# Exploring an antibody interface on a DUF1048 protein

The starting design is an antibody Fv that rests against a largely helical face of a DUF1048 domain-containing protein from Actinomycetes, mainly through its heavy chain.

Target: MSIRDIIEGKRQWRAHMARVKALPPDYRVVYEEMQKYLFKVGPVSLTDGNLLSEIVDFFESGVASGKDVMELIGPDVAAFCDGLIGDSPTHADVYQESIRKKS

Starting design: VH: QVQLVQSGGGLVQPGGSLRVSCAASGFNNGSNVIDWVRQAPGKGFEWVGRSFQLGPYYTTEYAASVRGRFTISRHTSEDLLYLELNTVKTEDTAVYFCARASYLSDGMFGSRRVMDIWGQGTMVTVSS VL: DIQMTQSPSSVSASVGDRVIITCRASQGIDDNLAWYQQKPGRAPRLLIYDASSLQSGVPSRFSGRGSGTEFTLTINSLQPEDFATYYCQQSFSLPITFGGGTKVEIK

A model of the two together, with the target as the first chain:
Amino acid sequence: MSIRDIIEGKRQWRAHMARVKALPPDYRVVYEEMQKYLFKVGPVSLTDGNLLSEIVDFFESGVASGKDVMELIGPDVAAFCDGLIGDSPTHADVYQESIRKKS
Amino acid sequence: QVQLVQSGGGLVQPGGSLRVSCAASGFNNGSNVIDWVRQAPGKGFEWVGRSFQLGPYYTTEYAASVRGRFTISRHTSEDLLYLELNTVKTEDTAVYFCARASYLSDGMFGSRRVMDIWGQGTMVTVSS
Amino acid sequence: DIQMTQSPSSVSASVGDRVIITCRASQGIDDNLAWYQQKPGRAPRLLIYDASSLQSGVPSRFSGRGSGTEFTLTINSLQPEDFATYYCQQSFSLPITFGGGTKVEIK
Repeated sequence: MSIRDIIEGKRQWRAHMARVKALPPDYRVVYEEMQKYLFKVGPVSLTDGNLLSEIVDFFESGVASGKDVMELIGPDVAAFCDGLIGDSPTHADVYQESIRKKS
Repeated sequence: QVQLVQSGGGLVQPGGSLRVSCAASGFNNGSNVIDWVRQAPGKGFEWVGRSFQLGPYYTTEYAASVRGRFTISRHTSEDLLYLELNTVKTEDTAVYFCARASYLSDGMFGSRRVMDIWGQGTMVTVSS
Repeated sequence: DIQMTQSPSSVSASVGDRVIITCRASQGIDDNLAWYQQKPGRAPRLLIYDASSLQSGVPSRFSGRGSGTEFTLTINSLQPEDFATYYCQQSFSLPITFGGGTKVEIK
């Protein structure tokens, strides 16, 4: 990873978090809970994909249509996140597989 | 390849209803965002609405000019999106396009979606 | 809503000419701007996204510049197949909005 890649990554993250901060307070709190949950239990490719950006896009669409955040995602943030993860490999899954291969 | 094939449309009287369809092929099961955009004869484009599917979750958004009159719905078993135009006005006369809004840049952050794949368009004419 | 103002509304040029089209946003949109080409009776074709990124399959004679509120599309060495109408589109926020178009005519 080059110095240019690191600088670009930091700039992109700041832009992403600016979008999150611009959300209404109820959406922002829920996003922060989702981000925390996904970094803990989410897919190994969380930072390589567009999932966090897609969540913010989805939230922005919900805001634009006048929906309450719980109407958009339901009352259980973890259940919503689990629905997004689906069958994607998690860090636990990858670790367990690597242990199995070291026989 | 990903393709959007449109059908429906035609002539309708003011106050009437009709449906335009957009069939998607080659899309994955993850995230699908489809915009509806219209172009009145000899004019530019007006965004009509967005269908946003994120995994098993779904939401829609509409331009103010059509909110409450148009409905975007999805038939998941056939990868089919519908734009239902209700209580139509002569101002709704246009070619209606569906378009996929995608991230084209790699990476987790920074890009906004862009309409990279368009259906061929469907003419809707509202005339008494 | 973000208004997009495009100029000129039309231009006549000869094959080989450089054509420059401008687009202005009513507020800052960073680099969230796309350019489309539309030929009569056809759907638009994406040329440029993120203000300056060339879409796959688009000839390198097309280029885009700008950020914030002012953007340009440049066609270097105009070709006969470039006769079309060109539109800018902001993707910064809903509702998505488009410029009024620039018709490029070959002399």

H: and L: mark the antibody's heavy and light chains, each numbered sequentially, and unprefixed residues belong to the target. In CDR-H2, H:F52, H:L54, H:Y57 and H:T59 gather around F58, part of a hydrophobic patch with I55, L72, F80 and L84. In CDR-H3, H:R113 pairs with the acidic E54 and D57, H:Y103 lies along N50, S53 and E54, and H:F109 reaches Q12, W13, H16 and L52.

All structures and outcomes here come from computational prediction, not measurement. Each variant is built on the best design so far, called the reference, and compared with it.

## 1. H:Y58Q

How does H:Y58Q fare against the starting design? About equally, the prediction says, so the reference stays. Both tyrosine and glutamine only graze F58, which suggests that the ring contributes little. Nearby, H:F52 and H:L54 gain some packing while H:T59 loses contact with K67 and L72.

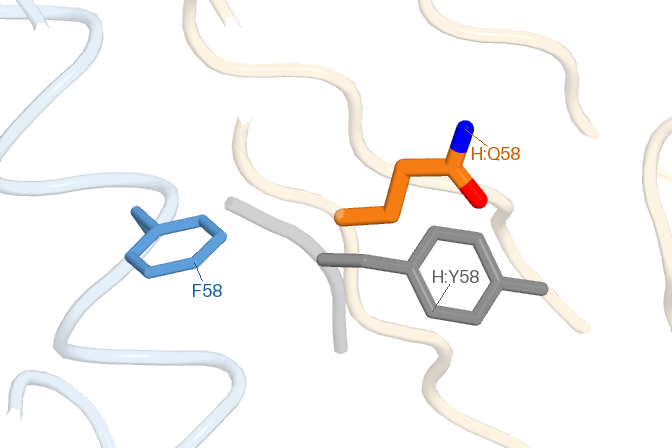
H:Y58Q beside target F58, with the old side chain in gray, the new one in orange and the target in blue. Here and below, any dashes link polar atoms that lie close in one sampled model; the text goes by what most predictions agree on, which may be fewer bonds.

## 2. H:F52K

Would H:F52K be worth keeping? No, predicted binding falls sharply. Phenylalanine lies against D57 and F58, whereas the lysine variant cannot be placed reliably on the target. A positive charge might seem suited to D57, but a flexible chain probably cannot replace a flat ring against F58.

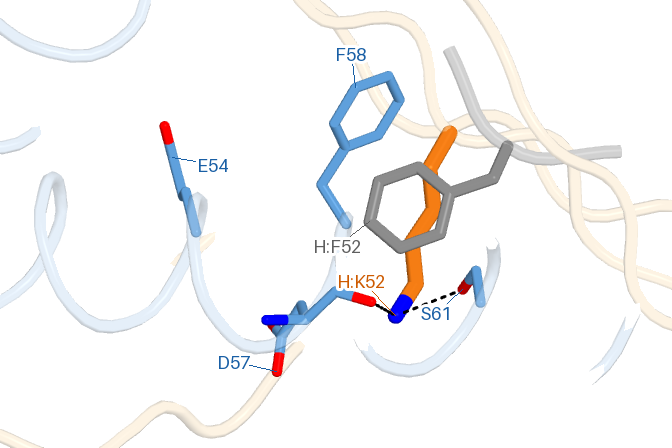
H:F52K with target E54, D57, F58 and S61.

## 3. H:L54H

Does H:L54H do anything to binding? Yes, it is predicted to weaken it greatly. Leucine nestles among E54, I55, F58 and L84, and with histidine no dependable bound arrangement emerges. A polar ring is likely a poor match for these mostly greasy surroundings.

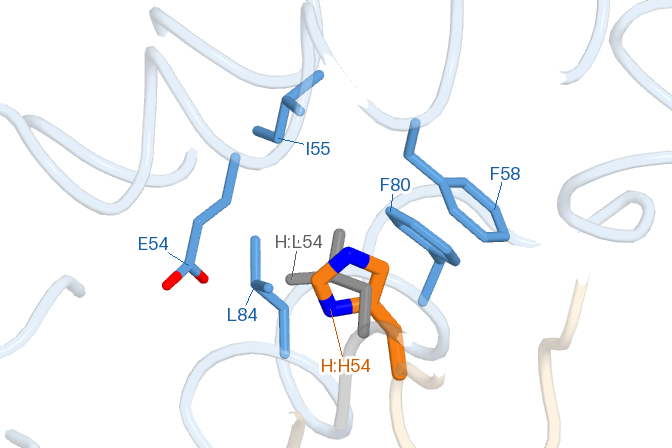
H:L54H among target E54, I55, F58, F80 and L84.

## 4. H:L54G, H:Y57S and H:G107M

Is combining H:L54G, H:Y57S and H:G107M a gain or a loss? Seemingly a large loss, with no trustworthy pose in the prediction. The first two substitutions strip away side chains that cover F58 and L84, while the third adds bulk where glycine skims N50. Lost hydrophobic packing is a plausible cause, though the effects cannot be separated.

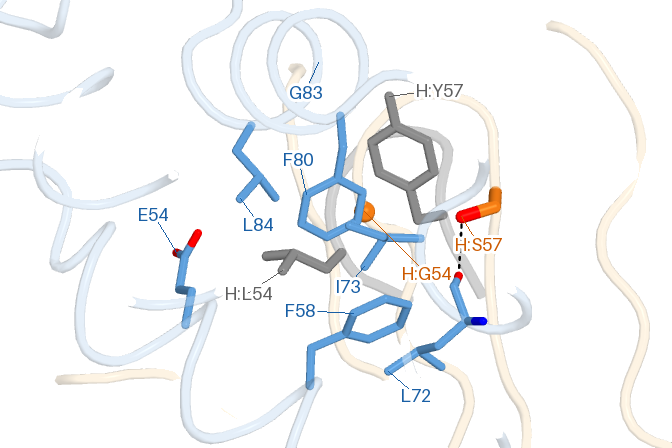
H:Y57S and H:L54G near target F58, F80 and L84.

## 5. H:F52Y, H:Y57L and H:Y103N

Before H:F52Y, H:Y57L and H:Y103N go on an order sheet, do they hurt binding? Yes, modelled binding suffers badly. The original rings meet D57 and F58, the patch around F80, and the stretch around S53, respectively. All three change at once and the variant's placement is uncertain, so no single substitution can be blamed.

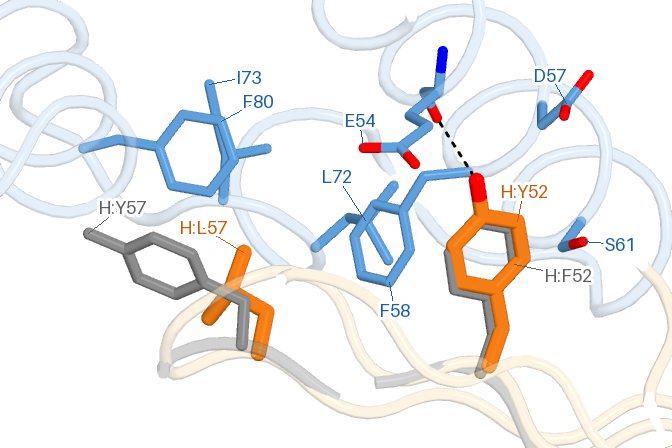
H:Y57L and H:F52Y near target D57, F58 and F80.

## 6. H:S31D, H:Y58A and L:L94V

Would a variant with H:S31D, H:Y58A and L:L94V beat the reference? Probably not; they are predicted to be even, and the reference stays. H:D31 loses serine's hydrogen bond to E54, as one might expect between two acids. The other two positions only brush the target before and after, which may explain why smaller side chains are tolerated.

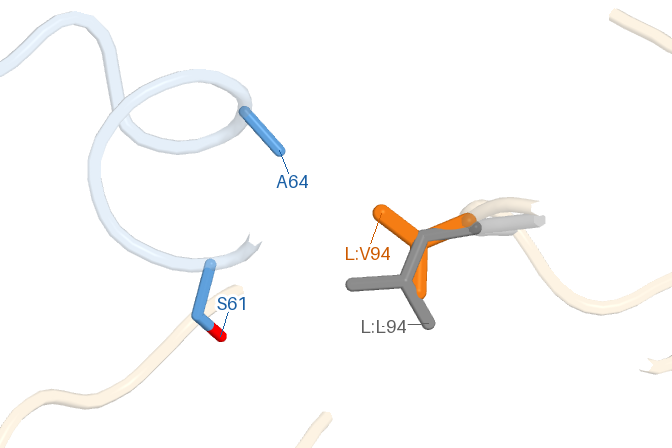
L:L94V beside target S61 and A64.

## 7. H:G30R, H:S31N and H:Y57R

How do H:G30R, H:S31N and H:Y57R fare together? Better in the prediction, and this variant becomes the reference.

H:R57 keeps tyrosine's contact with F58 and F80 but trades G83, L84 and the backbone hydrogen bonds for packing against L72 and I73. Arginine's long hydrocarbon stem can cover a nonpolar surface while its charged tip stays exposed. H:N31 preserves the hydrogen bond to E54, and H:R30 just reaches L84 and D87. The credit belongs to the set.

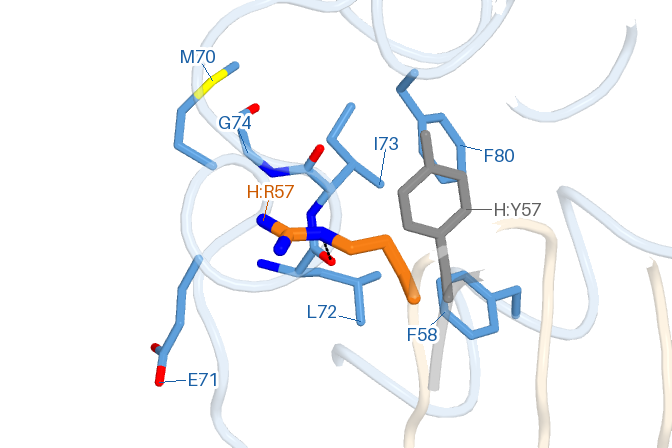
H:Y57R with target F58, L72, I73 and F80.

## 8. H:T59I

Is H:T59I worth adopting? No, computed binding declines. Isoleucine still touches F58 but lacks the hydroxyl that threonine offers to S61. The pose also shifts, and H:L54 and H:P56 come away from F80. A small polar group seems more useful here than extra hydrophobic bulk.

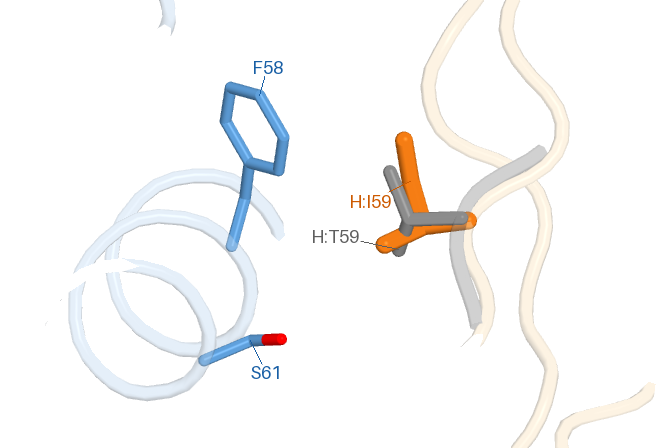
H:T59I near target F58 and S61, with the old binder laid onto the new pose.

## 9. H:G55L, H:T59K and H:R113K

Do H:G55L, H:T59K and H:R113K change binding at all? Yes, they weaken it severely in the prediction, leaving no credible pose. In the reference, H:G55 skims L84, H:T59 bonds to S61 and H:R113 forms a salt bridge with D57. Larger residues may crowd CDR-H2, and lysine may not reproduce arginine's geometry despite sharing its charge.

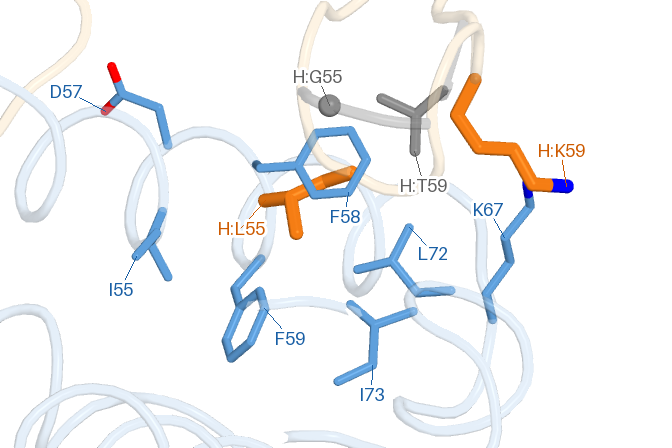
H:T59K and H:G55L near target F58, K67 and L72, with the variant laid onto the earlier pose.

## 10. H:G55P

Is H:G55P a gain or a loss? A predicted loss. Glycine's faint contact with L84 disappears, along with H:L54's packing against I55 and the hydrogen bonds from H:N31 to E54 and H:T59 to S61. Proline restricts the backbone, so it may keep the loop from positioning its neighbours well.

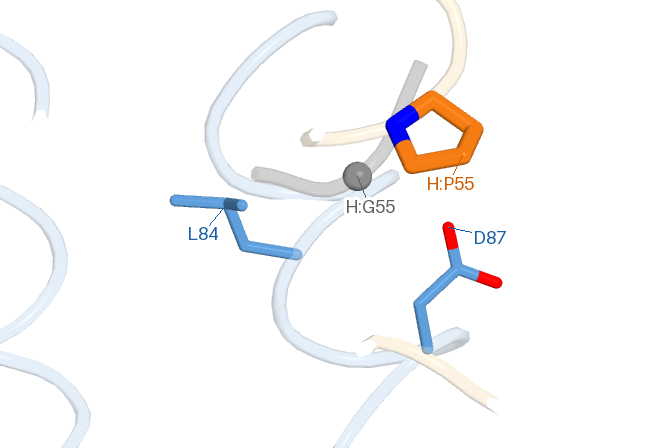
H:G55P beside target L84 and D87.

## 11. H:F52H

Would ordering H:F52H mean sacrificing binding? No, it is actually predicted to help, and it joins the reference.

Histidine retains the packing against D57 and F58 and adds a hydrogen bond to S61. Elsewhere, H:R57 bonds to the E71 backbone, and H:T59 switches its hydrogen bond from S61 to S65. Unlike lysine, histidine offers polarity within a flat ring, which appears to suit this boundary between nonpolar and polar surface.

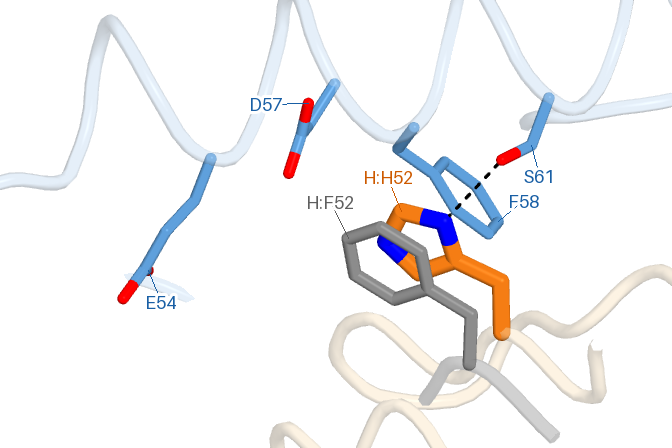
H:F52H with target E54, D57, F58 and S61.

## 12. H:R30I, H:L54Y and H:G110A

If built, would a variant with H:R30I, H:L54Y and H:G110A outdo the reference? Probably not; it falls far short in the prediction and has no reliable pose. Isoleucine cannot make H:R30's hydrogen bond to the G83 backbone, and alanine adds a methyl near Q12 and S53. Tyrosine may also be too large for H:L54's niche, echoing the histidine result, though this variant does not isolate it.

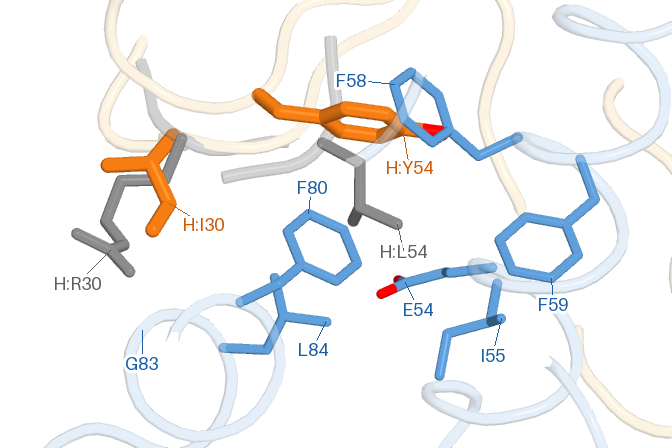
H:L54Y and H:R30I near target I55, F58, G83 and L84, with the variant laid onto the earlier pose.

## 13. H:T59D, H:M108L and H:F109Y

How does the combination of H:T59D, H:M108L and H:F109Y compare? It is predicted to fare worse. H:D59 gains a salt bridge with K67, and H:Y109 keeps phenylalanine's partners. However, H:L108 exchanges packing against T47 for a backbone hydrogen bond to S53, H:H52 leaves S61, and H:N31 releases E54. These losses may outweigh the attractive new charge pair.

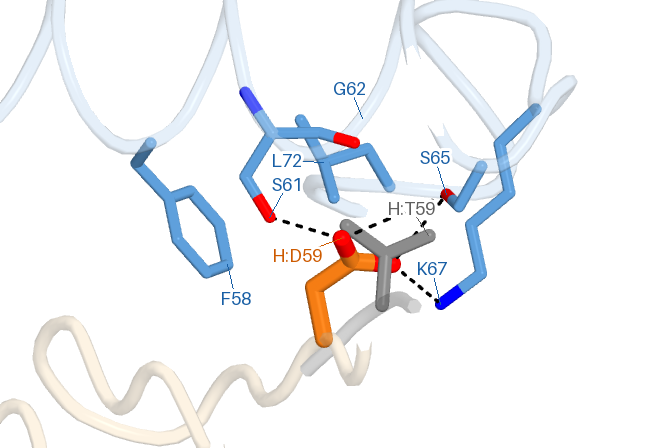
H:T59D with target F58, S61, S65, K67 and L72.

## 14. H:F109L

Is H:F109L worth keeping on its own? Not especially; predicted binding barely changes, and the reference stays. Leucine still meets Q12, W13 and H16 but no longer reaches L52, while H:D106 gains a hydrogen bond to N50. This site apparently does not require an aromatic ring.

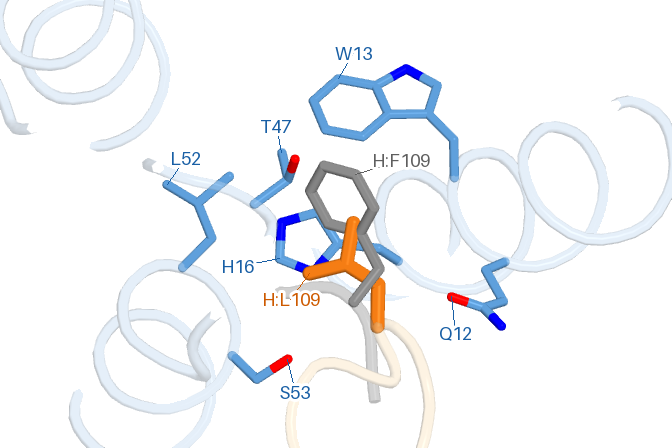
H:F109L near target Q12, W13, H16 and L52.

## 15. H:M108S

Does H:M108S affect binding? Not really; it is computed to be neutral and is not carried forward. Methionine's packing against T47 gives way to a hydrogen bond from serine to Q12. The position seems permissive, perhaps because one modest contact replaces another.

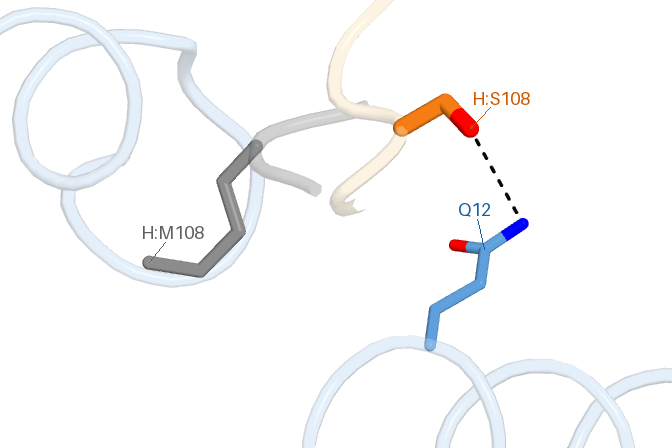
H:M108S beside target Q12, with the old binder laid onto the new pose.

## 16. H:G55D, H:Y58D and H:R113G

Do H:G55D, H:Y58D and H:R113G add up to a gain or a loss? A heavy predicted loss, with no convincing placement. Glycine removes the side chain that pairs with D57, and the aspartates arrive at positions that skirt L84 and F58. Each substitution makes the antibody more negative, which probably works against it on a face that is both acidic and hydrophobic.

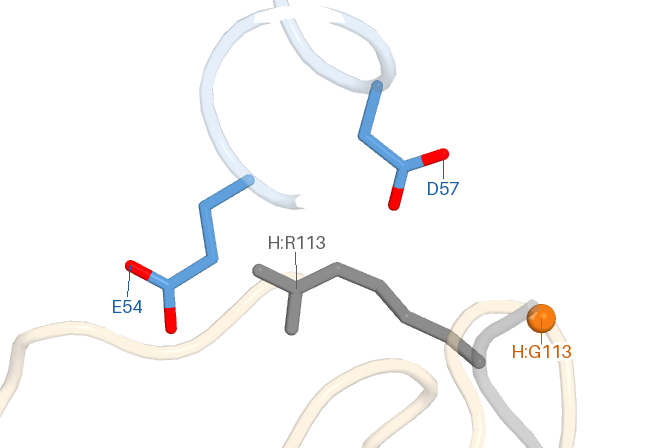
H:R113G near target E54 and D57, with the variant laid onto the earlier pose.

## 17. H:H52R, H:G107R and L:D31Y

Before anyone orders H:H52R, H:G107R and L:D31Y, do they harm binding? Yes, considerably, according to the prediction.

H:R52 forms a salt bridge with D57 but gives up histidine's contact with S61, and H:R57 loses its bonds to the E71 and L72 backbone. H:R107 only brushes Q12, and position L:31 has no steady contact either way. Alongside the lysine result, this suggests that long cations fit poorly at H:52, although replacing the loop glycine could also matter.

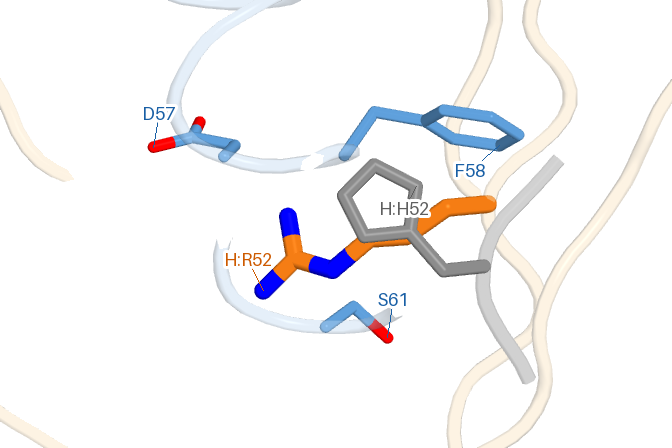
H:H52R with target D57, F58 and S61.

## 18. H:N31S, H:F109L and L:L94R

Would a variant with H:N31S, H:F109L and L:L94R beat the reference? Most likely, yes: predicted binding improves, and all three are kept.

Where L:L94 hardly reaches A64, L:R94 forms salt bridges with D57 and E60 and a hydrogen bond to S61. H:S31 loses asparagine's bond to E54, but H:R30 now pairs with that acid, and H:R50 with D57. H:L109 drops L52 and adds a backbone hydrogen bond to Q12. Since H:F109L alone is neutral, the new charge pairs are a plausible explanation, though L:L94R is never tested separately.

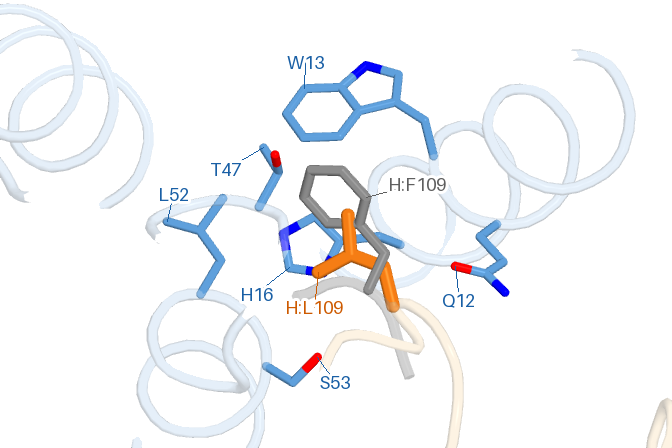
H:F109L with target Q12, W13, H16 and L52.

## The resulting design

The best design overall is variant 18, which is predicted to bind far better than the start. It carries H:G30R, H:F52H, H:Y57R, H:F109L and L:L94R, with H:31 back at its original serine.

Final design: VH: QVQLVQSGGGLVQPGGSLRVSCAASGFNNRSNVIDWVRQAPGKGFEWVGRSHQLGPRYTTEYAASVRGRFTISRHTSEDLLYLELNTVKTEDTAVYFCARASYLSDGMLGSRRVMDIWGQGTMVTVSS VL: DIQMTQSPSSVSASVGDRVIITCRASQGIDDNLAWYQQKPGRAPRLLIYDASSLQSGVPSRFSGRGSGTEFTLTINSLQPEDFATYYCQQSFSRPITFGGGTKVEIK

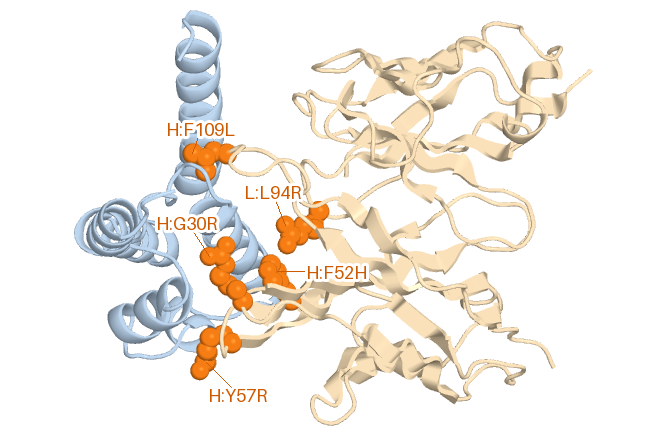
The final complex, with the target in pale blue, the binder in pale orange and side chains that differ from the start as orange spheres.

## What this target wants from a binder

The predictions favor close coverage of the hydrophobic patch around F58 and F80. That means leucine at H:54, a compact ring at H:52, preferably a histidine that can bond to S61, and a large side chain at H:57, where arginine both packs and reaches the target backbone. Glycine at H:55 and threonine at H:59 appear to support this arrangement.

They also favor well-placed arginines facing the acidic E54, D57 and E60, supplied here by H:R30, H:R50, H:R113 and L:R94. In CDR-H3, the favored designs keep H:Y103 against the stretch around S53, and either leucine or phenylalanine at H:109 against W13 and H16. H:58 and H:108 look more forgiving.

The predictions argue against a polar ring at H:54, long cations at H:52, proline at H:55 and isoleucine at H:59. Shrinking H:L54 or replacing H:R113 also looks risky, though that evidence comes only from combined substitutions. A new salt bridge is not enough by itself, and seems most useful when the surrounding packing and hydrogen bonds largely survive.